Engineer: The binder covers a patch of helices and adjoining loops, with both hydrophobic and polar side chains, on an HPr domain-containing protein from unclassified Candidatus Omnitrophota.

The target sequence is: MDKVEQEIVVNNIHGLHARPAALFVQIANKFDSAVQLEKDGDIVDGKSIIAVLSLGVTKGTRIKLMLEGDDANEAFMELRKFLEENNA

The starting design, an 89-residue minibinder, is: SNNASPATRKRIVKVFLAILRNRKIRERYAKRLSLGDAIMLVQLLEQVEAAGMDLEGEDPEDFDEENEAEFEKEFEEAMATVRRMRAAQ

Backbone model:
């Protein structure tokens, strides 16, 4: 059981609002690992679009990405890439 | 009907924003939304915002038994419409 935990600065121009949140969740749901996001002490389920949207993450926000499971490293690489991409 | 007027879309989006903005509402209602429901709700929010509609909503600060019943009715009506719209696609 692998565990990955790292702070990431979100670089997506829209943060995790609207469509980026949906895409994040779709990517997260590809993996068996548990996915959590933490912002300012609030921890939410990264596979729940409502929970992710409620976090209010904008570009430049520092969040903690926390993964646990057999595919955690693979999930981390994809989710980190998504969070760090600066897409319009 | 499977169609939603602009006014109906605005009402649906207000239900969605209440879920996002109010922790007690979110805790009760978030799990009643599928991923597909949430994606449609995000799309409706974007459409309503693009149309310049006033989305200044009031959070139910007094989420008591009466307000809960009214929100449940609004939620059920909103989701029935959302699911009809999804089925029509």

Analyst: All the structures are computer models, and every effect on binding is predicted from them rather than measured.

Engineer: The first trial changes the binder's alanine 38 to glutamine. The alanine, in helix 3, rests against target Ile49. How is binding affected?

Analyst: Very positively, in the prediction, and this variant becomes the parent, the design that further substitutions build on. Gln38 packs against target Ile49 and Ile50 and hydrogen-bonds to the backbone of both, while binder Ile19 gains contact with Ile50. The amide probably anchors the helix by satisfying backbone groups that a methyl cannot.

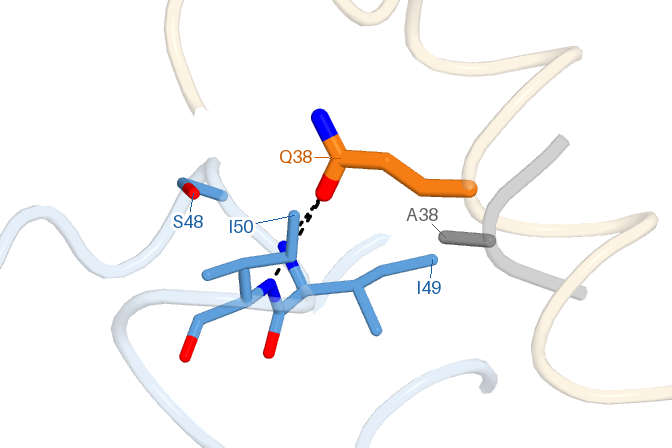
Alanine 38 to glutamine, with the old side chain in gray, the new one in orange, and target Ser48, Ile49 and Ile50 in blue. Here and below, any dashes link polar atoms that lie close in one sampled model; the discussion ignores those that don't recur across predictions.

Engineer: Next come two loop substitutions, leucine 33 to valine and proline 60 to glutamate. Leu33 touches target Ile50, and Pro60 has no steady contact. Does the variant retain, exceed or fall short of the parent's binding?

Analyst: It is predicted to exceed it, so both carry forward. Val33 still touches Ile50, Glu60 stays off the target, and binder Glu46 loses its salt bridge to target Arg19. These contacts don't explain the gain, and neither substitution can be credited alone.

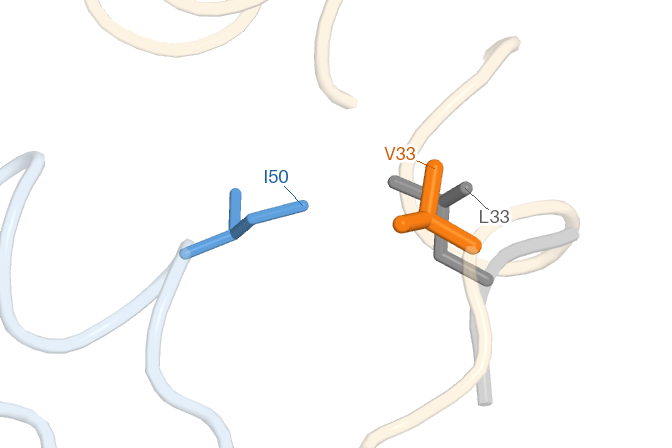
Leucine 33 to valine, beside target Ile50.

Engineer: Explain what valine 33 to isoleucine does together with glutamate 46 to aspartate. Val33 meets target Ile50, and Glu46, in helix 3, lies against target Arg19.

Analyst: The pair impairs predicted binding, so the parent stands. Ile33 keeps the Ile50 contact, but Asp46 has no lasting hold on the target. The shorter acid may lack reach, or the larger residue at 33 may fit poorly; this trial cannot separate them.

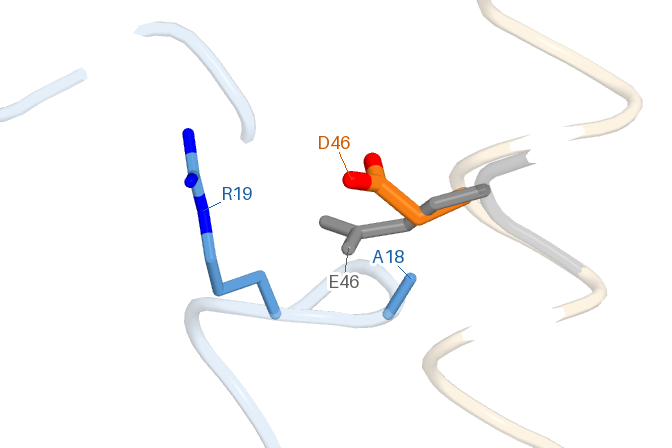
Glutamate 46 to aspartate, with target Ala18 and Arg19.

Engineer: In helix 1, binder Leu20 contacts target Ile50 and Leu53. Verdict on leucine 20 to tryptophan?

Analyst: Neutral, as modelled, and it isn't kept. Trp20 gives up Ile50, touches target His17 and Leu53, and hydrogen-bonds to the Leu53 backbone. The new interactions may just offset the cost of accommodating the ring.

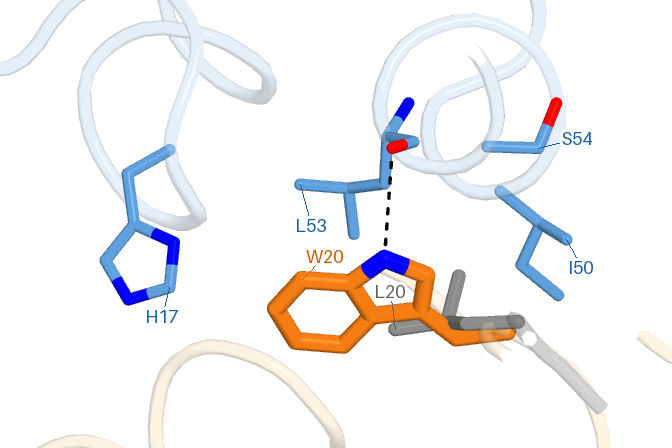
Leucine 20 to tryptophan, with target His17, Ile50, Leu53 and Ser54.

Engineer: One turn away, binder Phe16 also sits against target Ile50 and Leu53. Should phenylalanine 16 to isoleucine go into affinity maturation?

Analyst: No; it is predicted to undermine binding severely. Ile16 touches only Ile50, although binder Glu46 picks up target Ala18 and a hydrogen bond to the Arg19 backbone. Isoleucine branches right next to the backbone, a shape that may sit badly at this spot in the helix.

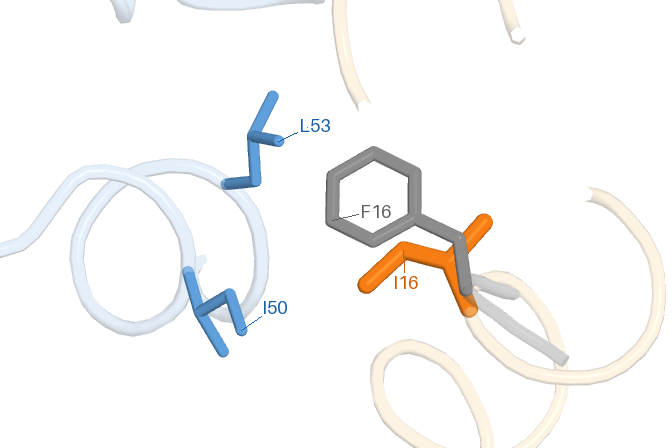
Phenylalanine 16 to isoleucine, near target Ile50 and Leu53.

Engineer: How is binding affected by leucine 20 to valine, again replacing the side chain that meets target Ile50 and Leu53?

Analyst: Positively, by the predictions, and this is the new parent. Val20 touches just Leu53, and binder Leu45 now reaches target Ala18. Perhaps valine lets the binder settle a little differently, bringing helix 3 closer. Size alone is an unlikely explanation, since tryptophan is tolerated.

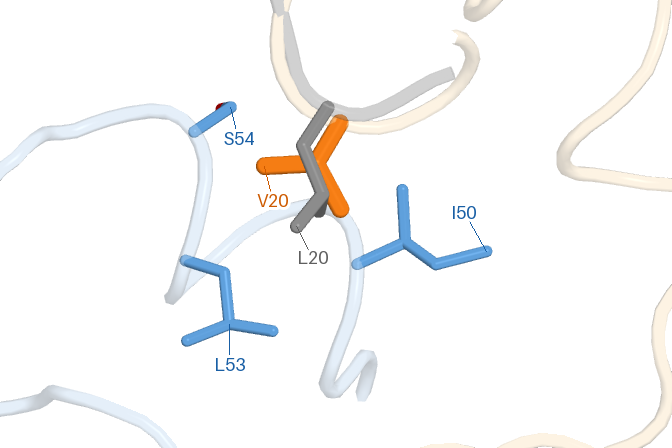
Leucine 20 to valine, with target Ile50, Leu53 and Ser54.

Engineer: Binder Ile39, in helix 3, only grazes target Gln26 and Ile49. Does isoleucine 39 to leucine retain, exceed or fall short of the parent's binding?

Analyst: It retains it in the models, and Ile39 stays. Leu39 makes fuller contact with both residues, but closer packing here apparently adds little.

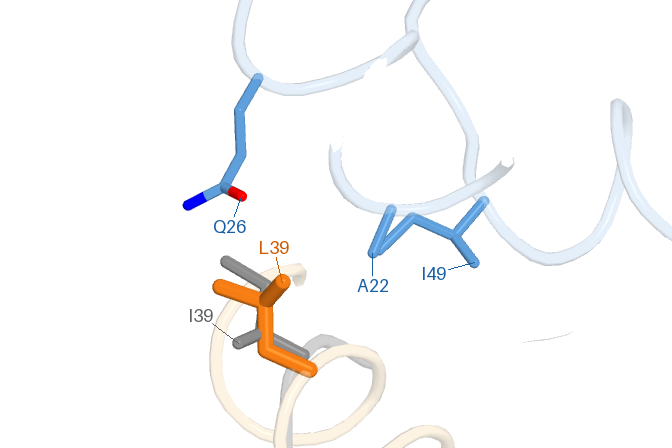
Isoleucine 39 to leucine, with target Ala22, Gln26 and Ile49.

Engineer: What do valine 20 to leucine and valine 33 to isoleucine do together? In the parent, Val20 touches target Leu53 and Val33 touches target Ile50.

Analyst: They greatly impair computed binding, and both valines stay. Leu20 regains Ile50 and Ile33 keeps it, but binder Phe16, Val42 and Leu45 lose target Leu53, Ala22 and Ala18, respectively. Crowding around Ile50 may prop the binder away. Undoing the earlier gain at 20 probably explains part of the drop, and Ile33 is suspect because it appears in two unfavorable pairs.

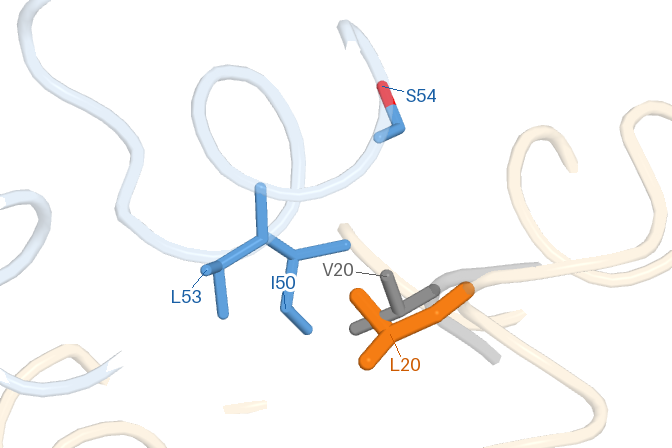
Valine 20 to leucine, with target Ile50, Leu53 and Ser54.

Engineer: Verdict on glutamate 46 to aspartate by itself? In the current parent, Glu46 both lies against target Arg19 and forms a salt bridge with it.

Analyst: Neutral in the prediction, so the parent is unchanged. Asp46 loses the packing but keeps the salt bridge, which suggests that charge matters more than length. It also points toward Ile33 as the trouble in the earlier pairing with Asp46, though that trial has a different parent.

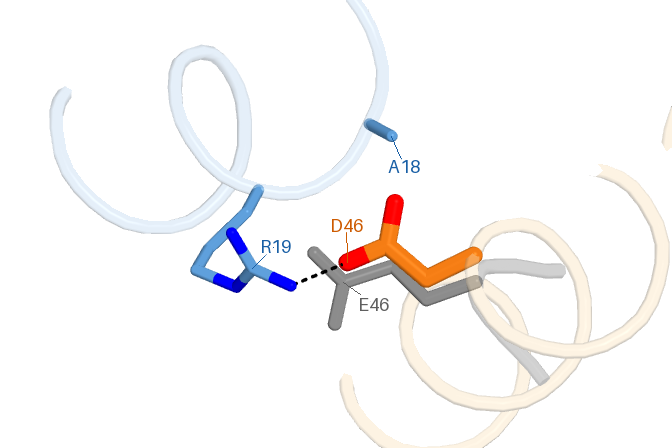
Glutamate 46 to aspartate, beside target Ala18 and Arg19.

Engineer: Binder Ala69, in helix 4, makes no consistent contact with the target. Should alanine 69 to glutamate go into affinity maturation?

Analyst: It's optional; predicted binding seems unaffected, and it isn't carried forward. Glu69 doesn't engage the target either, so its charge presumably faces solvent.

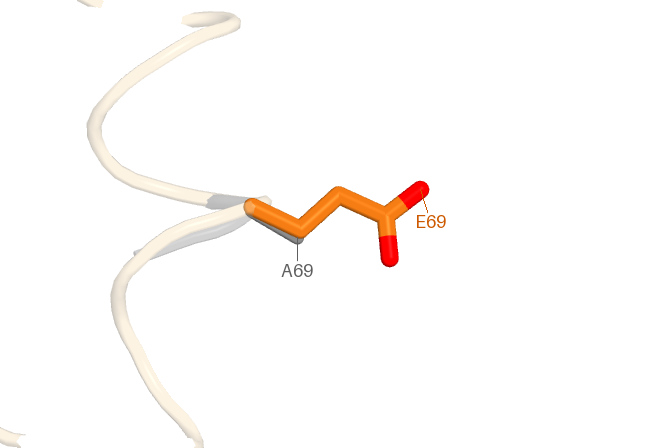
Alanine 69 to glutamate, with no target residue close enough to draw.

Engineer: Binder Leu35, early in helix 3, leans on target Ile49. How is binding affected by leucine 35 to proline?

Analyst: It isn't, really, according to the models, and Leu35 stays. Pro35 has no steady contact, and binder Val42 loses target Ala22. Proline is often tolerated in a helix's first turn, and the leucine's contact appears dispensable.

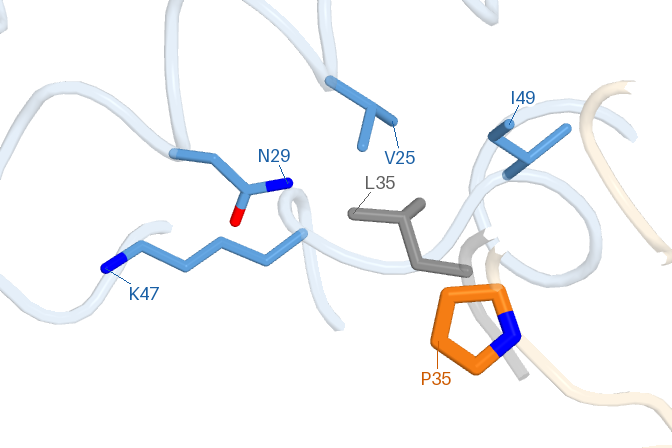
Leucine 35 to proline, with target Val25, Asn29, Lys47 and Ile49.

Engineer: Methionine 53 to glycine alters a binder loop residue with no regular partner on the target. Does it retain, exceed or fall short of the parent's binding?

Analyst: It is expected to retain it, and the parent stands. Gly53 likewise stays off the target, so the side chain probably contributes little to the interface.

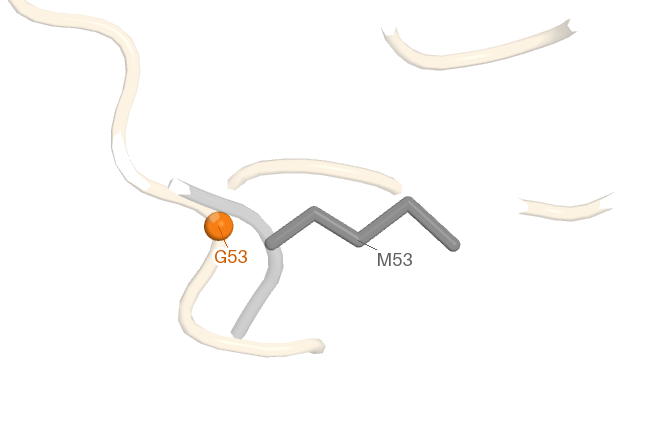
Methionine 53 to glycine, with no target residue near enough to show.

Engineer: Explain what glutamine 38 to leucine does along with glutamate 46 to glutamine. Gln38 has its packing and backbone hydrogen bonds with target Ile49 and Ile50, and Glu46 pairs with target Arg19.

Analyst: They sharply impair predicted binding and are dropped. The binder can no longer be placed reliably on the target, so I can't describe new contacts. Leucine's side chain cannot hydrogen-bond, and glutamine lacks the charge for a salt bridge; either loss, or both, could be responsible.

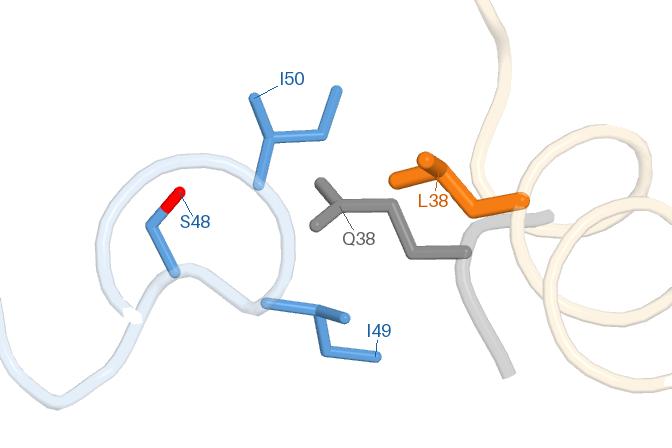
Glutamine 38 to leucine, with target Ser48, Ile49 and Ile50.

Engineer: Verdict on glutamate 56 to aspartate? Glu56 is in a binder loop, without stable contact to the target.

Analyst: Neutral, as computed, and not adopted. Asp56 finds no partner either. Binder Glu46 adds a contact with target Ala18, apparently to little effect.

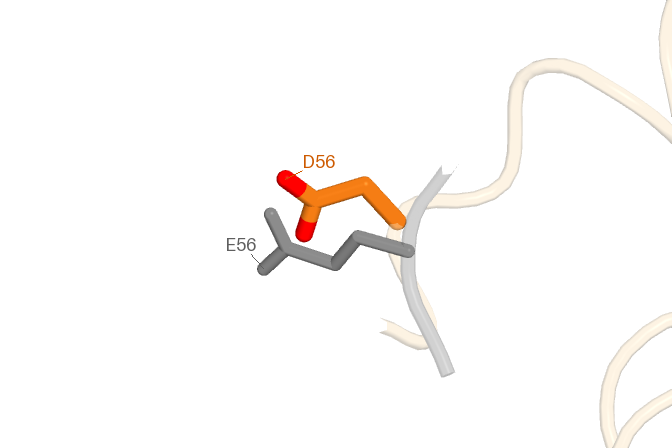
Glutamate 56 to aspartate, with no target residue within drawing range.

Engineer: Should phenylalanine 16 to leucine go into affinity maturation? The ring it replaces lies against target Ile50 and Leu53.

Analyst: Optional; modelled binding seems unaffected, and Phe16 stays. Leu16 touches only Ile50, while binder Val20 gains target Ser54 and binder Val42 loses target Ala22. Leucine and isoleucine both give up Leu53, so that loss alone is unlikely to explain isoleucine's large penalty. Branching is the likelier cause, although the two parents also differ at position 20.

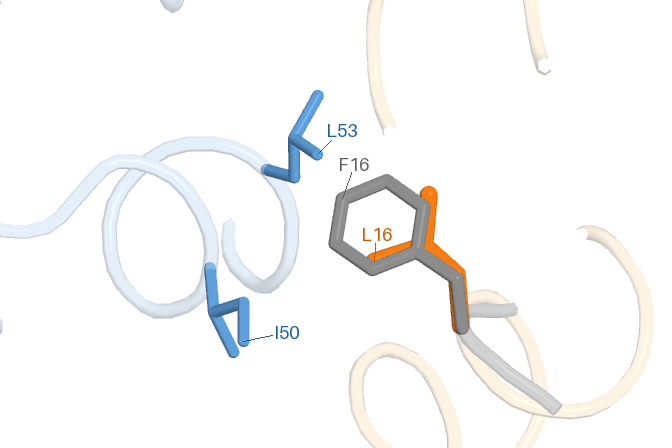
Phenylalanine 16 to leucine, near target Ile50 and Leu53.

Engineer: How is binding affected by glutamine 38 to phenylalanine? The glutamine nestles against target Ile49 and Ile50 and bonds to their backbone.

Analyst: Very negatively, in the prediction, so Gln38 stays. No trustworthy bound arrangement emerges, which leaves the contacts unknown. The ring probably crowds the site while leaving the backbone groups without a partner. As a single substitution, it strengthens the case for an amide here.

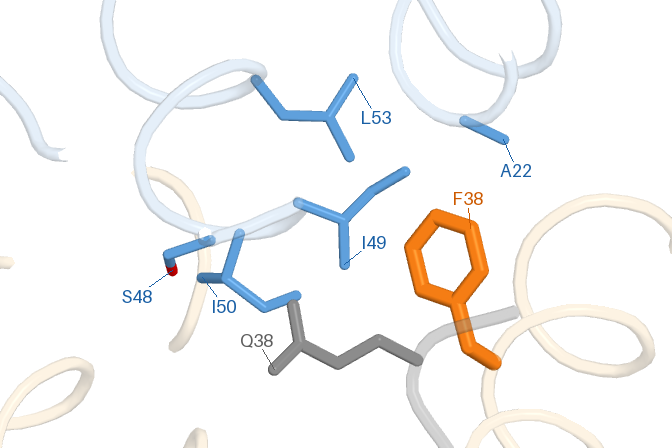
Glutamine 38 to phenylalanine, with target Ala22, Ser48, Ile49, Ile50 and Leu53.

Engineer: Glutamate 46 to phenylalanine replaces the acid that touches and charge-pairs with target Arg19. Does the variant retain, exceed or fall short of the parent's binding?

Analyst: It is predicted to fall short, and Glu46 stays. Phe46 still rests on Arg19, but the salt bridge is gone, and binder Glu49 loses its hydrogen bond to target His17. Packing alone seems a poor replacement for the charge that either acid supplies.

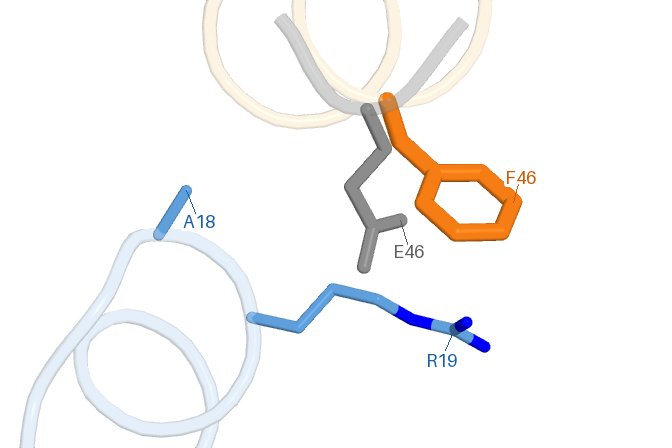
Glutamate 46 to phenylalanine, with target Ala18 and Arg19.

Engineer: Which design comes out best overall?

Analyst: The one combining alanine 38 to glutamine, leucine 33 to valine, proline 60 to glutamate and leucine 20 to valine. Its predicted binding is far better than the starting design's, and its interface is modelled with confidence.

Its sequence is: SNNASPATRKRIVKVFLAIVRNRKIRERYAKRVSLGDQIMLVQLLEQVEAAGMDLEGEDEEDFDEENEAEFEKEFEEAMATVRRMRAAQ

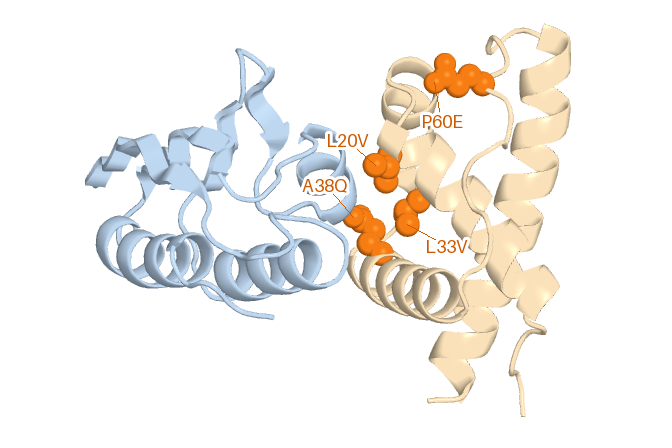
The whole final complex, with the target in pale blue, the binder in pale orange, and side chains that differ from the start as orange spheres.

Engineer: So what does this target want from a binder?

Analyst: The predictions favor hydrophobic packing around target Ile49, Ile50 and Leu53, with a polar anchor. That anchor is binder Gln38, which hydrogen-bonds to the backbone of both isoleucines; alanine and phenylalanine fare far worse there. Binder Phe16, Ile19, Arg26, Ala30 and Val33 surround Ile50. Position 16 suits phenylalanine or leucine, and position 20 does best with valine, against Leu53. Valine also looks preferable at 33, though that evidence comes only from paired substitutions.

Farther along helix 3, binder Val42 and Leu45 cover target Ala18, and binder Glu49 bonds to target His17. The models favor an acid at 46, glutamate or aspartate, facing target Arg19.

The predictions argue against isoleucine at 16, phenylalanine at 38 or 46, and enlarging 20 and 33 together. The substitutions at binder positions 35, 39, 53, 56 and 69 leave expected binding about the same, so what the models favor is well-placed hydrogen bonds, charge and shape more than sheer added contact.